The target is the ribosomal processing cysteine protease Prp.

Target sequence: MIQATFSYQGDLITSIEVVGHADSGPYGYDIVCSAVTALVFATVNSMEALLAYQPIIDQADPDEGGYFYATLEQEALDDKQVQLLFNHLKQGLESIEEQYGEFIQVNNRA

Starting binder sequence: SIEEKLEAIEELEEIADEALEELGEDDVEDRKLAELARELLEEMREDPNNSPAKAYMVEGILAMLAMKHSKDAAEVMERVFKYGFRYLILNQ

The predicted pose of the binder on its target:
């Protein structure tokens, strides 16, 4: 199961942490995990590609299982376009969780 | 409208076709992801009012493939999110 956790400062998303199980799950697990991972990476990298902003990223060796963490610097925290991308990601992961909840859980942490 | 949702799906299908044409024989895993995006888009056509999860999955796949393989990655990613948002807003 993928664990996706959004952290907040007030109403503003500050970070996304994604922890995956690199497990040969049953039919459909690898597909949903791949799509979720693609959405997370694409959204975070869109900040550089579209907004010219690179968040601070920490990720584990790909061979040791899935760990990805991206956090905003204080100066970018209340940028409306950055928050739009993070909120779009949150809505996307929650929609996937609603339909594929055996493969992903979305958590929110204040 | 349903017609606008179908137009958004059609545009995303064109992006998926472009992604497949840019992949080489060495891109086995990414080809599988591009084909998954095509399958999700077909399912979205069959149920255009109840596919928000599939639309987000397609967005992620196509944006990632553009980032990895396209010379015009930012332009393609903008197209992906434009038509993904268009579909998702109409689905509300």
């Amino acid at each position: 199961m993928i664990q996706a956790t959004f952290s907040y400062q007030g109403d503003l998303i500050t970070s996304i942490e994604v922890v995956g199980h690199a497990d040969s799950g049953p039919y459909g697990y690898d597909i949903v995990c791949s799509a979720v991972t693609a959405l997370v990476f694409a959204t975070v990298n869109s900040m550089e590609a579209l907004l010219a902003y690179q968040p601070i990223i920490d990720q584990a060796d790909p061979d040791e299982g899935g760990y990805f963490y991206a956090t905003l610097e204080q100066e970018a925290l209340d940028d409306k376009q950055v928050q739009l991308l993070f909120n779009h990601l949150k809505q996307g992961l929650e929609s996937i969780e609603e339909q594929y909840g055996e493969f992903i859980q979305v958590n929110n942490r204040a | 409208s349903i017609e606008e949702k179908l137009e958004a799906i059609e545009e995303l299908e064109e992006i998926a076709d472009e992604a497949l044409e840019e992949l080489g024989e060495d891109d086995v895993e990414d080809r599988k992801l591009a084909e998954l995006a095509r399958e999700l888009l077909e399912e979205m056509r069959e149920d255009p009012n109840n596919s928000p999860a599939k639309a987000y999955m397609v967005e992620g796949i196509l944006a990632m493939l553009a980032m990895k393989h396209s010379k015009d990655a930012a332009e393609v990613m903008e197209r992906v999110f434009k038509y993904g948002f268009r579909y998702l807003i109409l689905n509300q």

All structures and binding effects described here are computed, not measured.

## Round 1

How does the starting binder respond to E59->N in helix 3 and L88->Y in helix 4?

Result: The pair is predicted to impair binding. Binder E59 originally hydrogen-bonds to target H88, which binder L88 only grazes. The shorter, neutral asparagine may lose that bond, but the variant has no reliable pose to confirm it.

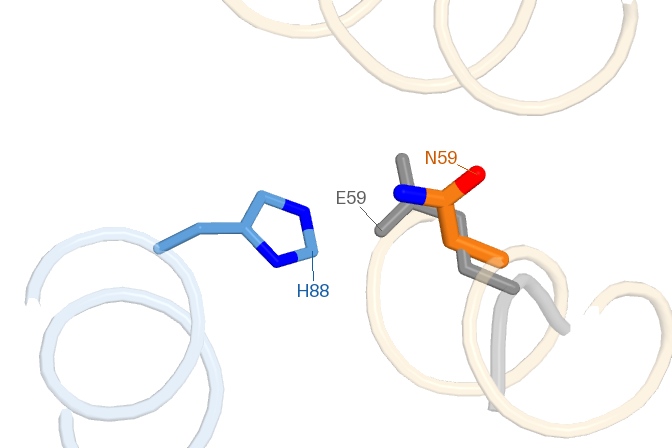
E59->N beside target H88, with the old side chain gray, the new one orange and target residues blue. Throughout, dashed lines are the polar contacts of just the one model drawn; only those that persist from model to model count as bonds in the text.

## Round 2

What do P52->A in helix 3 and A74->L in helix 4 do?

Result: The ranking is essentially unchanged, so neither is kept. Position 52 loses a faint contact with target S95. Leucine at 74 packs against target A49 and L50, which alanine hardly reaches, and binder M64 and M67 both pick up target F41. These added contacts bring no evident benefit.

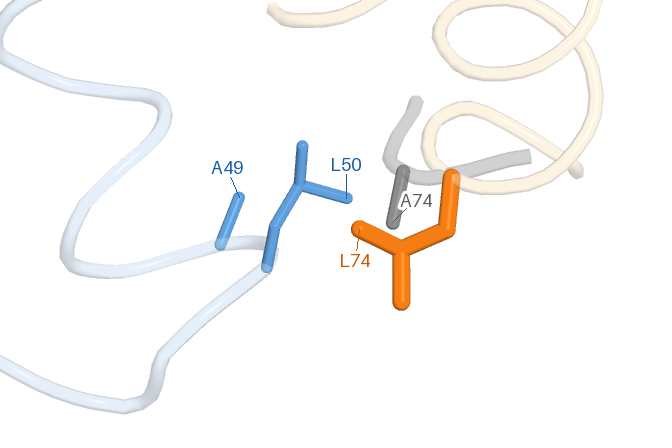
A74->L beside target A49 and L50.

## Round 3

How do M57->W and G60->M, both in helix 3, fare?

Result: The variant ranks worse. In the baseline, M57 rests against target A35, I96 and Y100, while G60 lies just within reach of target A38, L39 and A42. Larger side chains may crowd this close approach, though their placement is uncertain.

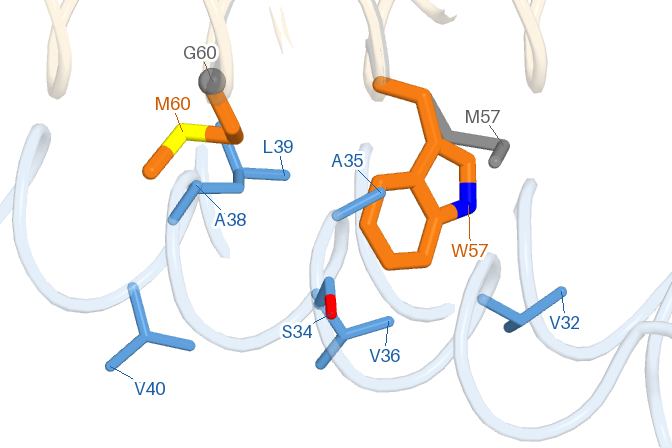
M57->W and G60->M overlaid on the baseline pose, near target A35, A38 and L39.

## Round 4

What follows from A53->M in helix 3 and E78->W in helix 4?

Result: The calculation strongly disfavors them. Binder A53 nestles against target I96, Q99 and Y100, and binder E78 meets target L50. Either replacement could be too bulky, but no dependable structure emerges to show which.

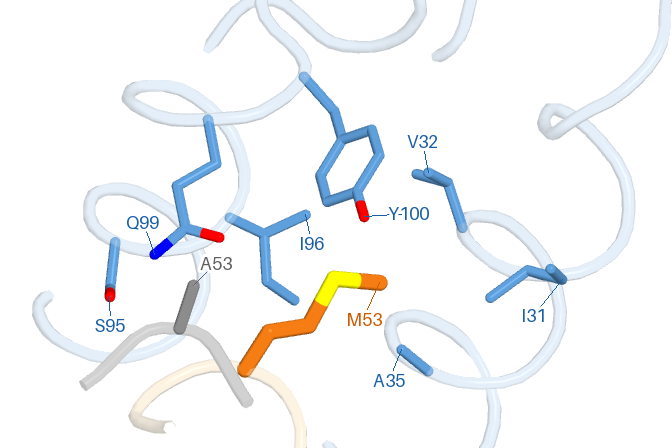
A53->M near target I96, Q99 and Y100.

## Round 5

How does G60->Q in helix 3, paired with M77->E in helix 4, compare with the baseline?

Result: It ranks far worse. The variant cannot be placed with confidence. Glutamine may not fit where glycine approaches target A38, L39 and A42, and glutamate may bury a charge where methionine lies against target S46.

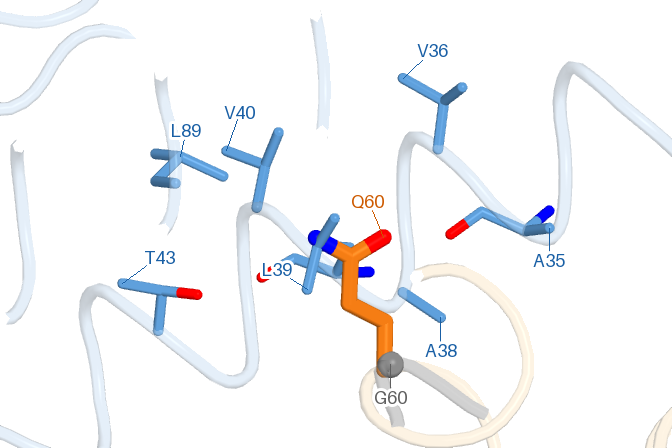
G60->Q overlaid on the baseline pose, near target A35, A38 and L39.

## Round 6

What is the effect of Y56->H in helix 3 with V76->I in helix 4?

Result: The calculation disfavors the pair. Binder Y56 spans target H88, Q91, G92 and S95, whereas binder V76 has no consistent contact. The smaller, more polar histidine may cover that stretch of helix less well, although the new pose is uncertain.

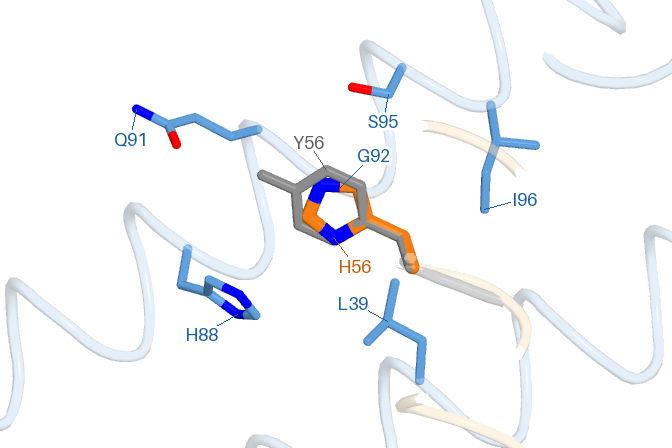
Y56->H near target H88, Q91, G92 and S95.

## Round 7

Where do L36->Y in helix 2 and M57->F in helix 3 leave the design?

Result: They are predicted to impair binding severely. Binder L36 touches target I31, and binder M57 fits among target A35, I96 and Y100. Rigid rings may adapt poorly to these sites, but there is no trustworthy pose to check.

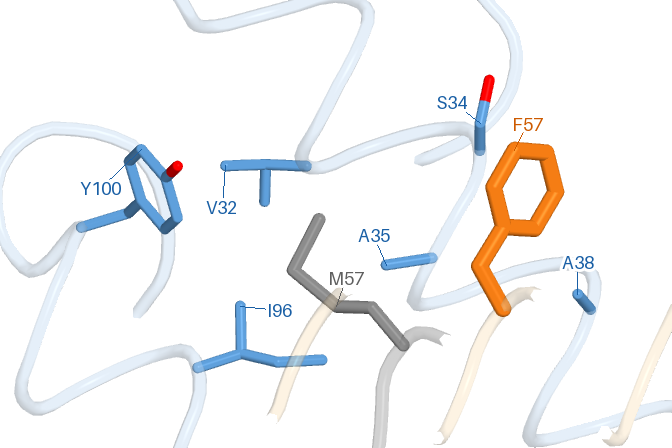
M57->F near target A35, I96 and Y100.

## Round 8

What happens when helix 3 takes K54->L and Y56->H?

Result: The design ranks much worse. Its position on the target is unresolved. Leucine removes a charged group at the edge of target Q99 and Y100, which may add to the cost of replacing the broadly packed tyrosine.

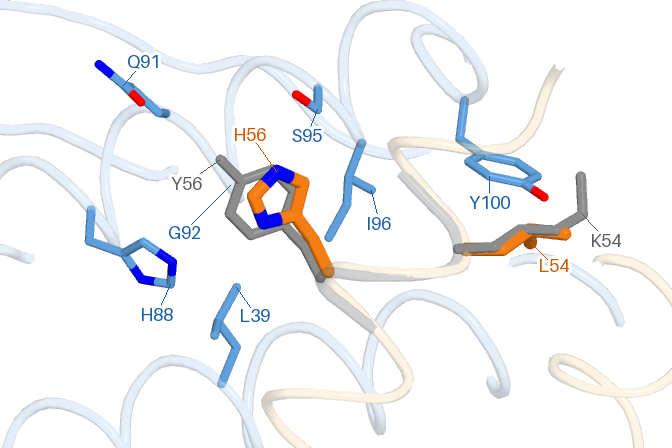
Y56->H and K54->L near target H88, G92, S95 and Y100.

## Round 9

How does the same helix respond to Y56->Q and M64->W?

Result: The pair is strongly disfavored by the calculation. Glutamine has no ring to lay over target G92, and tryptophan adds bulk where binder M64 meets target A38. Either could disturb the fit, and no clear binding arrangement emerges.

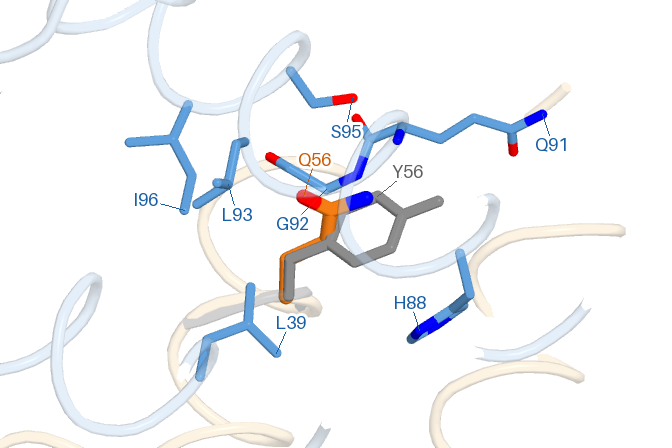
Y56->Q overlaid on the baseline pose, near target H88, Q91, G92 and S95.

## Round 10

What about K54->P and Y56->I, again in helix 3?

Result: They rank far worse, leaving the starting design as the baseline. Proline may distort the helix near target Q99 and Y100, and branched isoleucine cannot reproduce tyrosine's flat face. Without a reliable pose, both explanations are tentative.

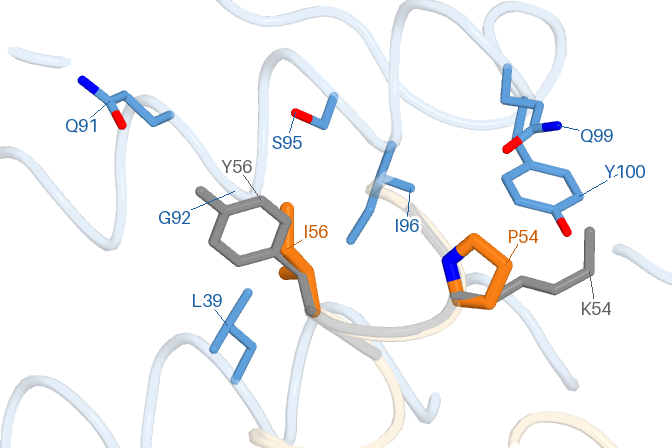
Y56->I and K54->P overlaid on the baseline pose, near target G92, S95, Q99 and Y100.

## Round 11

How do L36->I in helix 2 and M67->Y in helix 3 fare?

Result: They are predicted to improve binding greatly, and both enter the baseline. Isoleucine preserves the contact with target I31. Where methionine packs against target N45, tyrosine also reaches F41 and A49, suggesting that its broad ring covers this patch better. The backbone of binder A53 also gains a hydrogen bond to target S95. Neither mutation is tested alone.

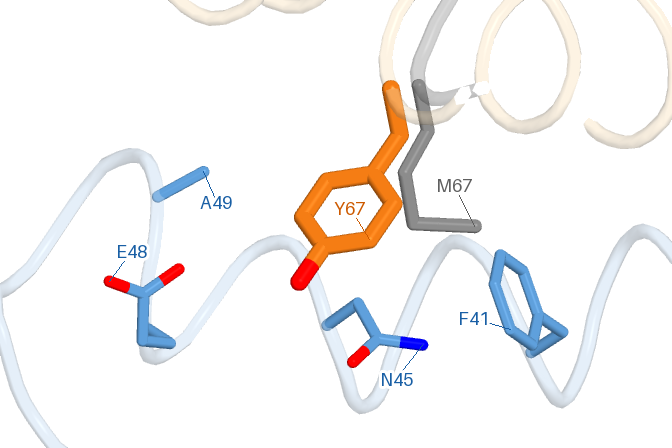
M67->Y near target F41, N45, E48 and A49.

## Round 12

What do Y56->H and Y67->R do in helix 3?

Result: The variant ranks far worse. Histidine keeps target G92 but loses tyrosine's packing against H88, Q91 and S95. Arginine merely brushes target N45 and gives up F41 and A49. The loss of aromatic coverage at both patches plausibly explains the drop.

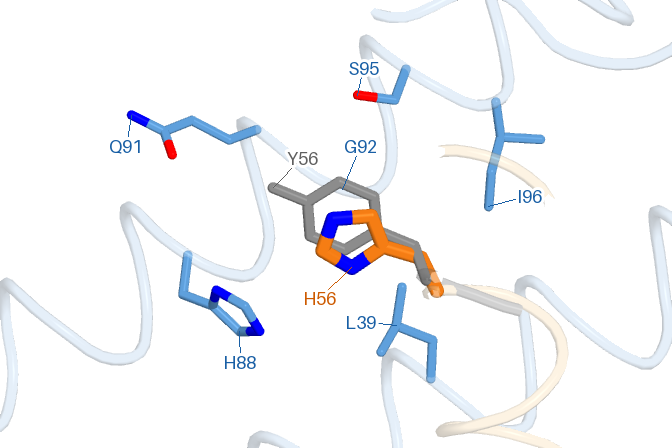
Y56->H beside target H88, Q91, G92 and S95.

## Round 13

What follows from G60->N in helix 3 and E78->Y in helix 4?

Result: A large impairment of binding is predicted. Even asparagine may be too big for the space facing target A38, L39 and A42, while tyrosine may alter the contact with target L50. The modelled pose is too uncertain to tell.

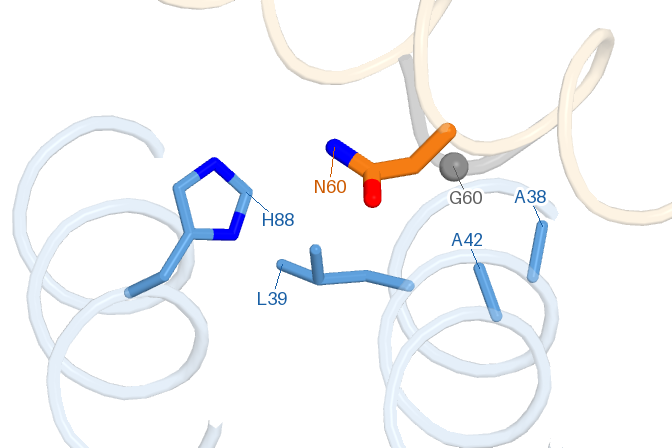
G60->N near target A38, L39, A42 and H88.

## Round 14

How does helix 4 respond to F81->Y and Y87->F?

Result: The calculation favors the pair, and both are kept. Binder F81 lies against target S46 and H88. Tyrosine instead packs against target S46 and L50 and hydrogen-bonds to S46, so its hydroxyl appears to suit this partly polar site. Position 87 makes no lasting contact either way. Elsewhere, binder Y67 gains a hydrogen bond to target E48.

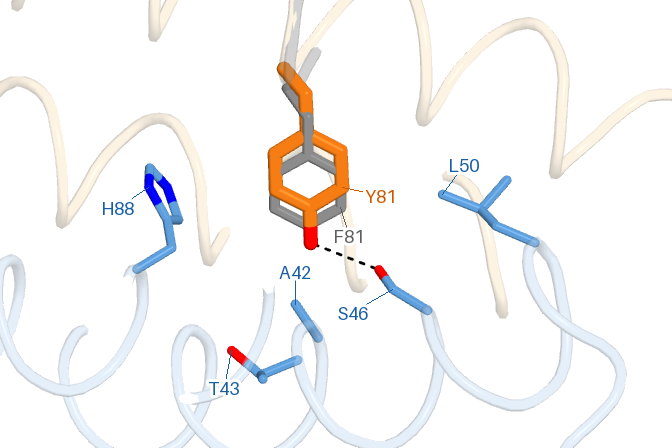
F81->Y near target S46, L50 and H88.

## Round 15

What is the effect of E39->M in helix 2 with A74->I in helix 4?

Result: The design ranks better and becomes the baseline. Methionine reaches target I31, where glutamate has no stable contact. Isoleucine turns a glancing touch on target A49 into packing, although binder E78 loses target L50. Added hydrophobic contact at either site may account for the gain, but leucine at 74 also adds packing in round 2 without a net benefit.

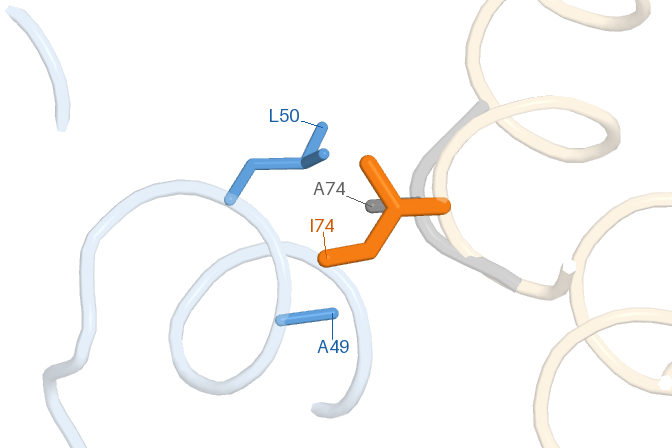
A74->I beside target A49 and L50.

## Round 16

Where do M64->Y in helix 3 and F85->E in helix 4 leave the design?

Result: Binding is predicted to improve, and both mutations carry forward. Tyrosine retains methionine's contacts with target A38 and F41, offering the latter an aromatic partner. Glutamate replaces packing against target H88 with a hydrogen bond, a natural pairing for histidine. Together these seem to outweigh the packing lost between binder I61 and target A38, and between binder Y81 and target S46.

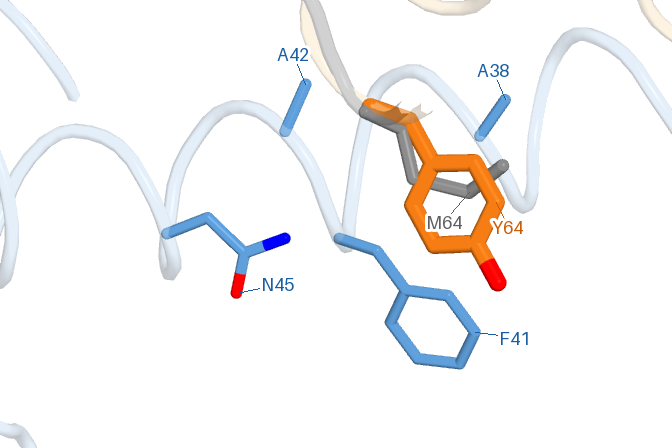
M64->Y near target A38, F41, A42 and N45.

## Round 17

What happens when helix 3 takes Y56->S and E59->L?

Result: The calculation strongly disfavors them. Serine touches target G92 and I96 but loses tyrosine's wider packing and the hydrogen bond it now makes to target Q91. Leucine rests against target H88 without glutamate's hydrogen bond, and binder E85 loses its own bond to that histidine. Renewed packing of binder Y81 against target S46 and H88 apparently cannot compensate.

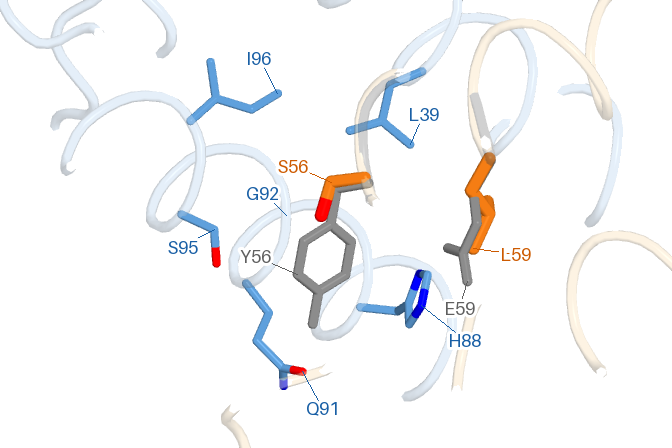
Y56->S and E59->L near target H88, Q91, G92 and I96.

## Round 18

How do the helix 3 mutations E59->N and G60->V fare?

Result: They rank much worse. Asparagine may forfeit the hydrogen bond to target H88, and branched valine may push the helix away from target A38, L39 and A42. No dependable pose is available to confirm either idea.

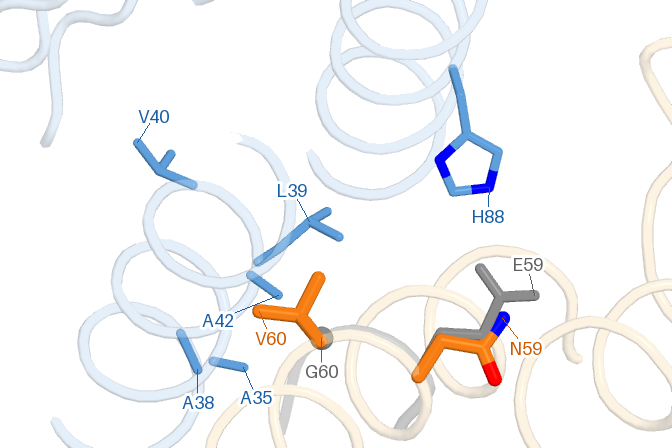
G60->V and E59->N overlaid on the baseline pose, near target A38, L39, A42 and H88.

## Round 19

What do I36->M in helix 2 and Y56->T in helix 3 do?

Result: The pair is predicted to impair binding sharply. Methionine keeps target I31 and adds S34, and binder Y81 regains packing against target S46. Threonine, however, reaches only target G92 and I96, giving up the hydrogen bond to Q91. Binder A53 also loses target I96, and binder E85 its bond to target H88, suggesting that the disturbance spreads.

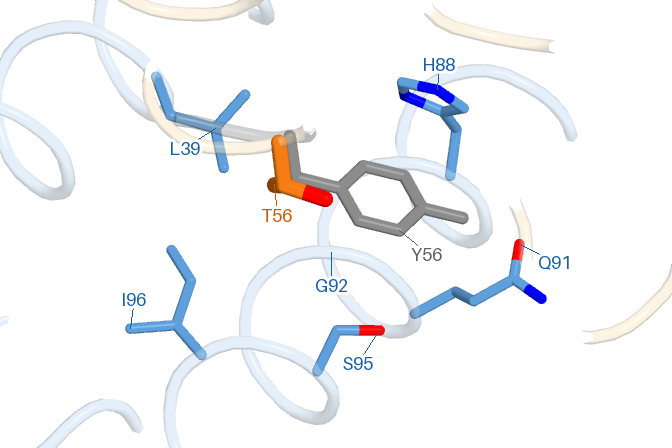
Y56->T near target H88, Q91, G92 and I96.

## The final design

The best design comes from round 16 and ranks far better than the start. It carries L36->I, E39->M, M64->Y, M67->Y, A74->I, F81->Y, F85->E and Y87->F.

Final binder sequence: SIEEKLEAIEELEEIADEALEELGEDDVEDRKLAEIARMLLEEMREDPNNSPAKAYMVEGILAYLAYKHSKDAIEVMERVYKYGERFLILNQ

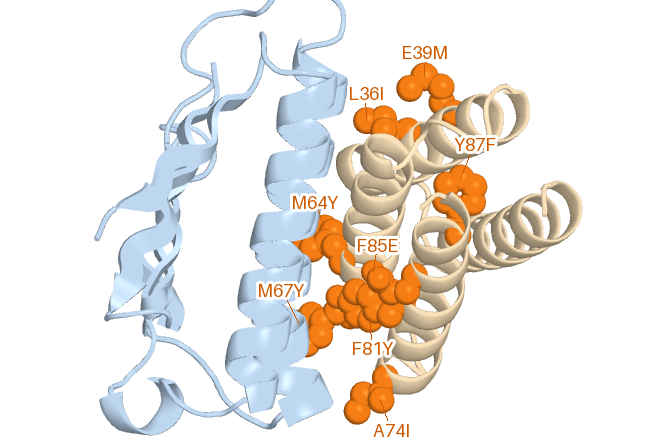
The final complex, with the target pale blue, the binder pale orange and side chains that differ from the start as orange spheres.

## What Prp wants from a binder

The predictions favor an interface centered on binder helix 3. Y56 covers the target helix from H88 to S95, while binder A53 and M57 pack against target I96 and Y100. Tyrosines at 64 and 67 cover target A38, F41, N45 and A49, with binder Y67 hydrogen-bonding to target E48.

Around this core, they favor hydrophobic side chains at 36 and 39 against target I31, and at 74 against target A49 and L50. Polar sites get hydrogen-bonding partners: glutamates at 59 and 85 for target H88, tyrosine at 81 for target S46, and lysine at 54 for target Y100.

Because the mutations come in pairs, individual contributions remain inferences. Still, the predictions consistently disfavor variants that replace binder Y56, E59 or K54, give G60 a side chain, enlarge A53, or put an aromatic ring at 57 or 78.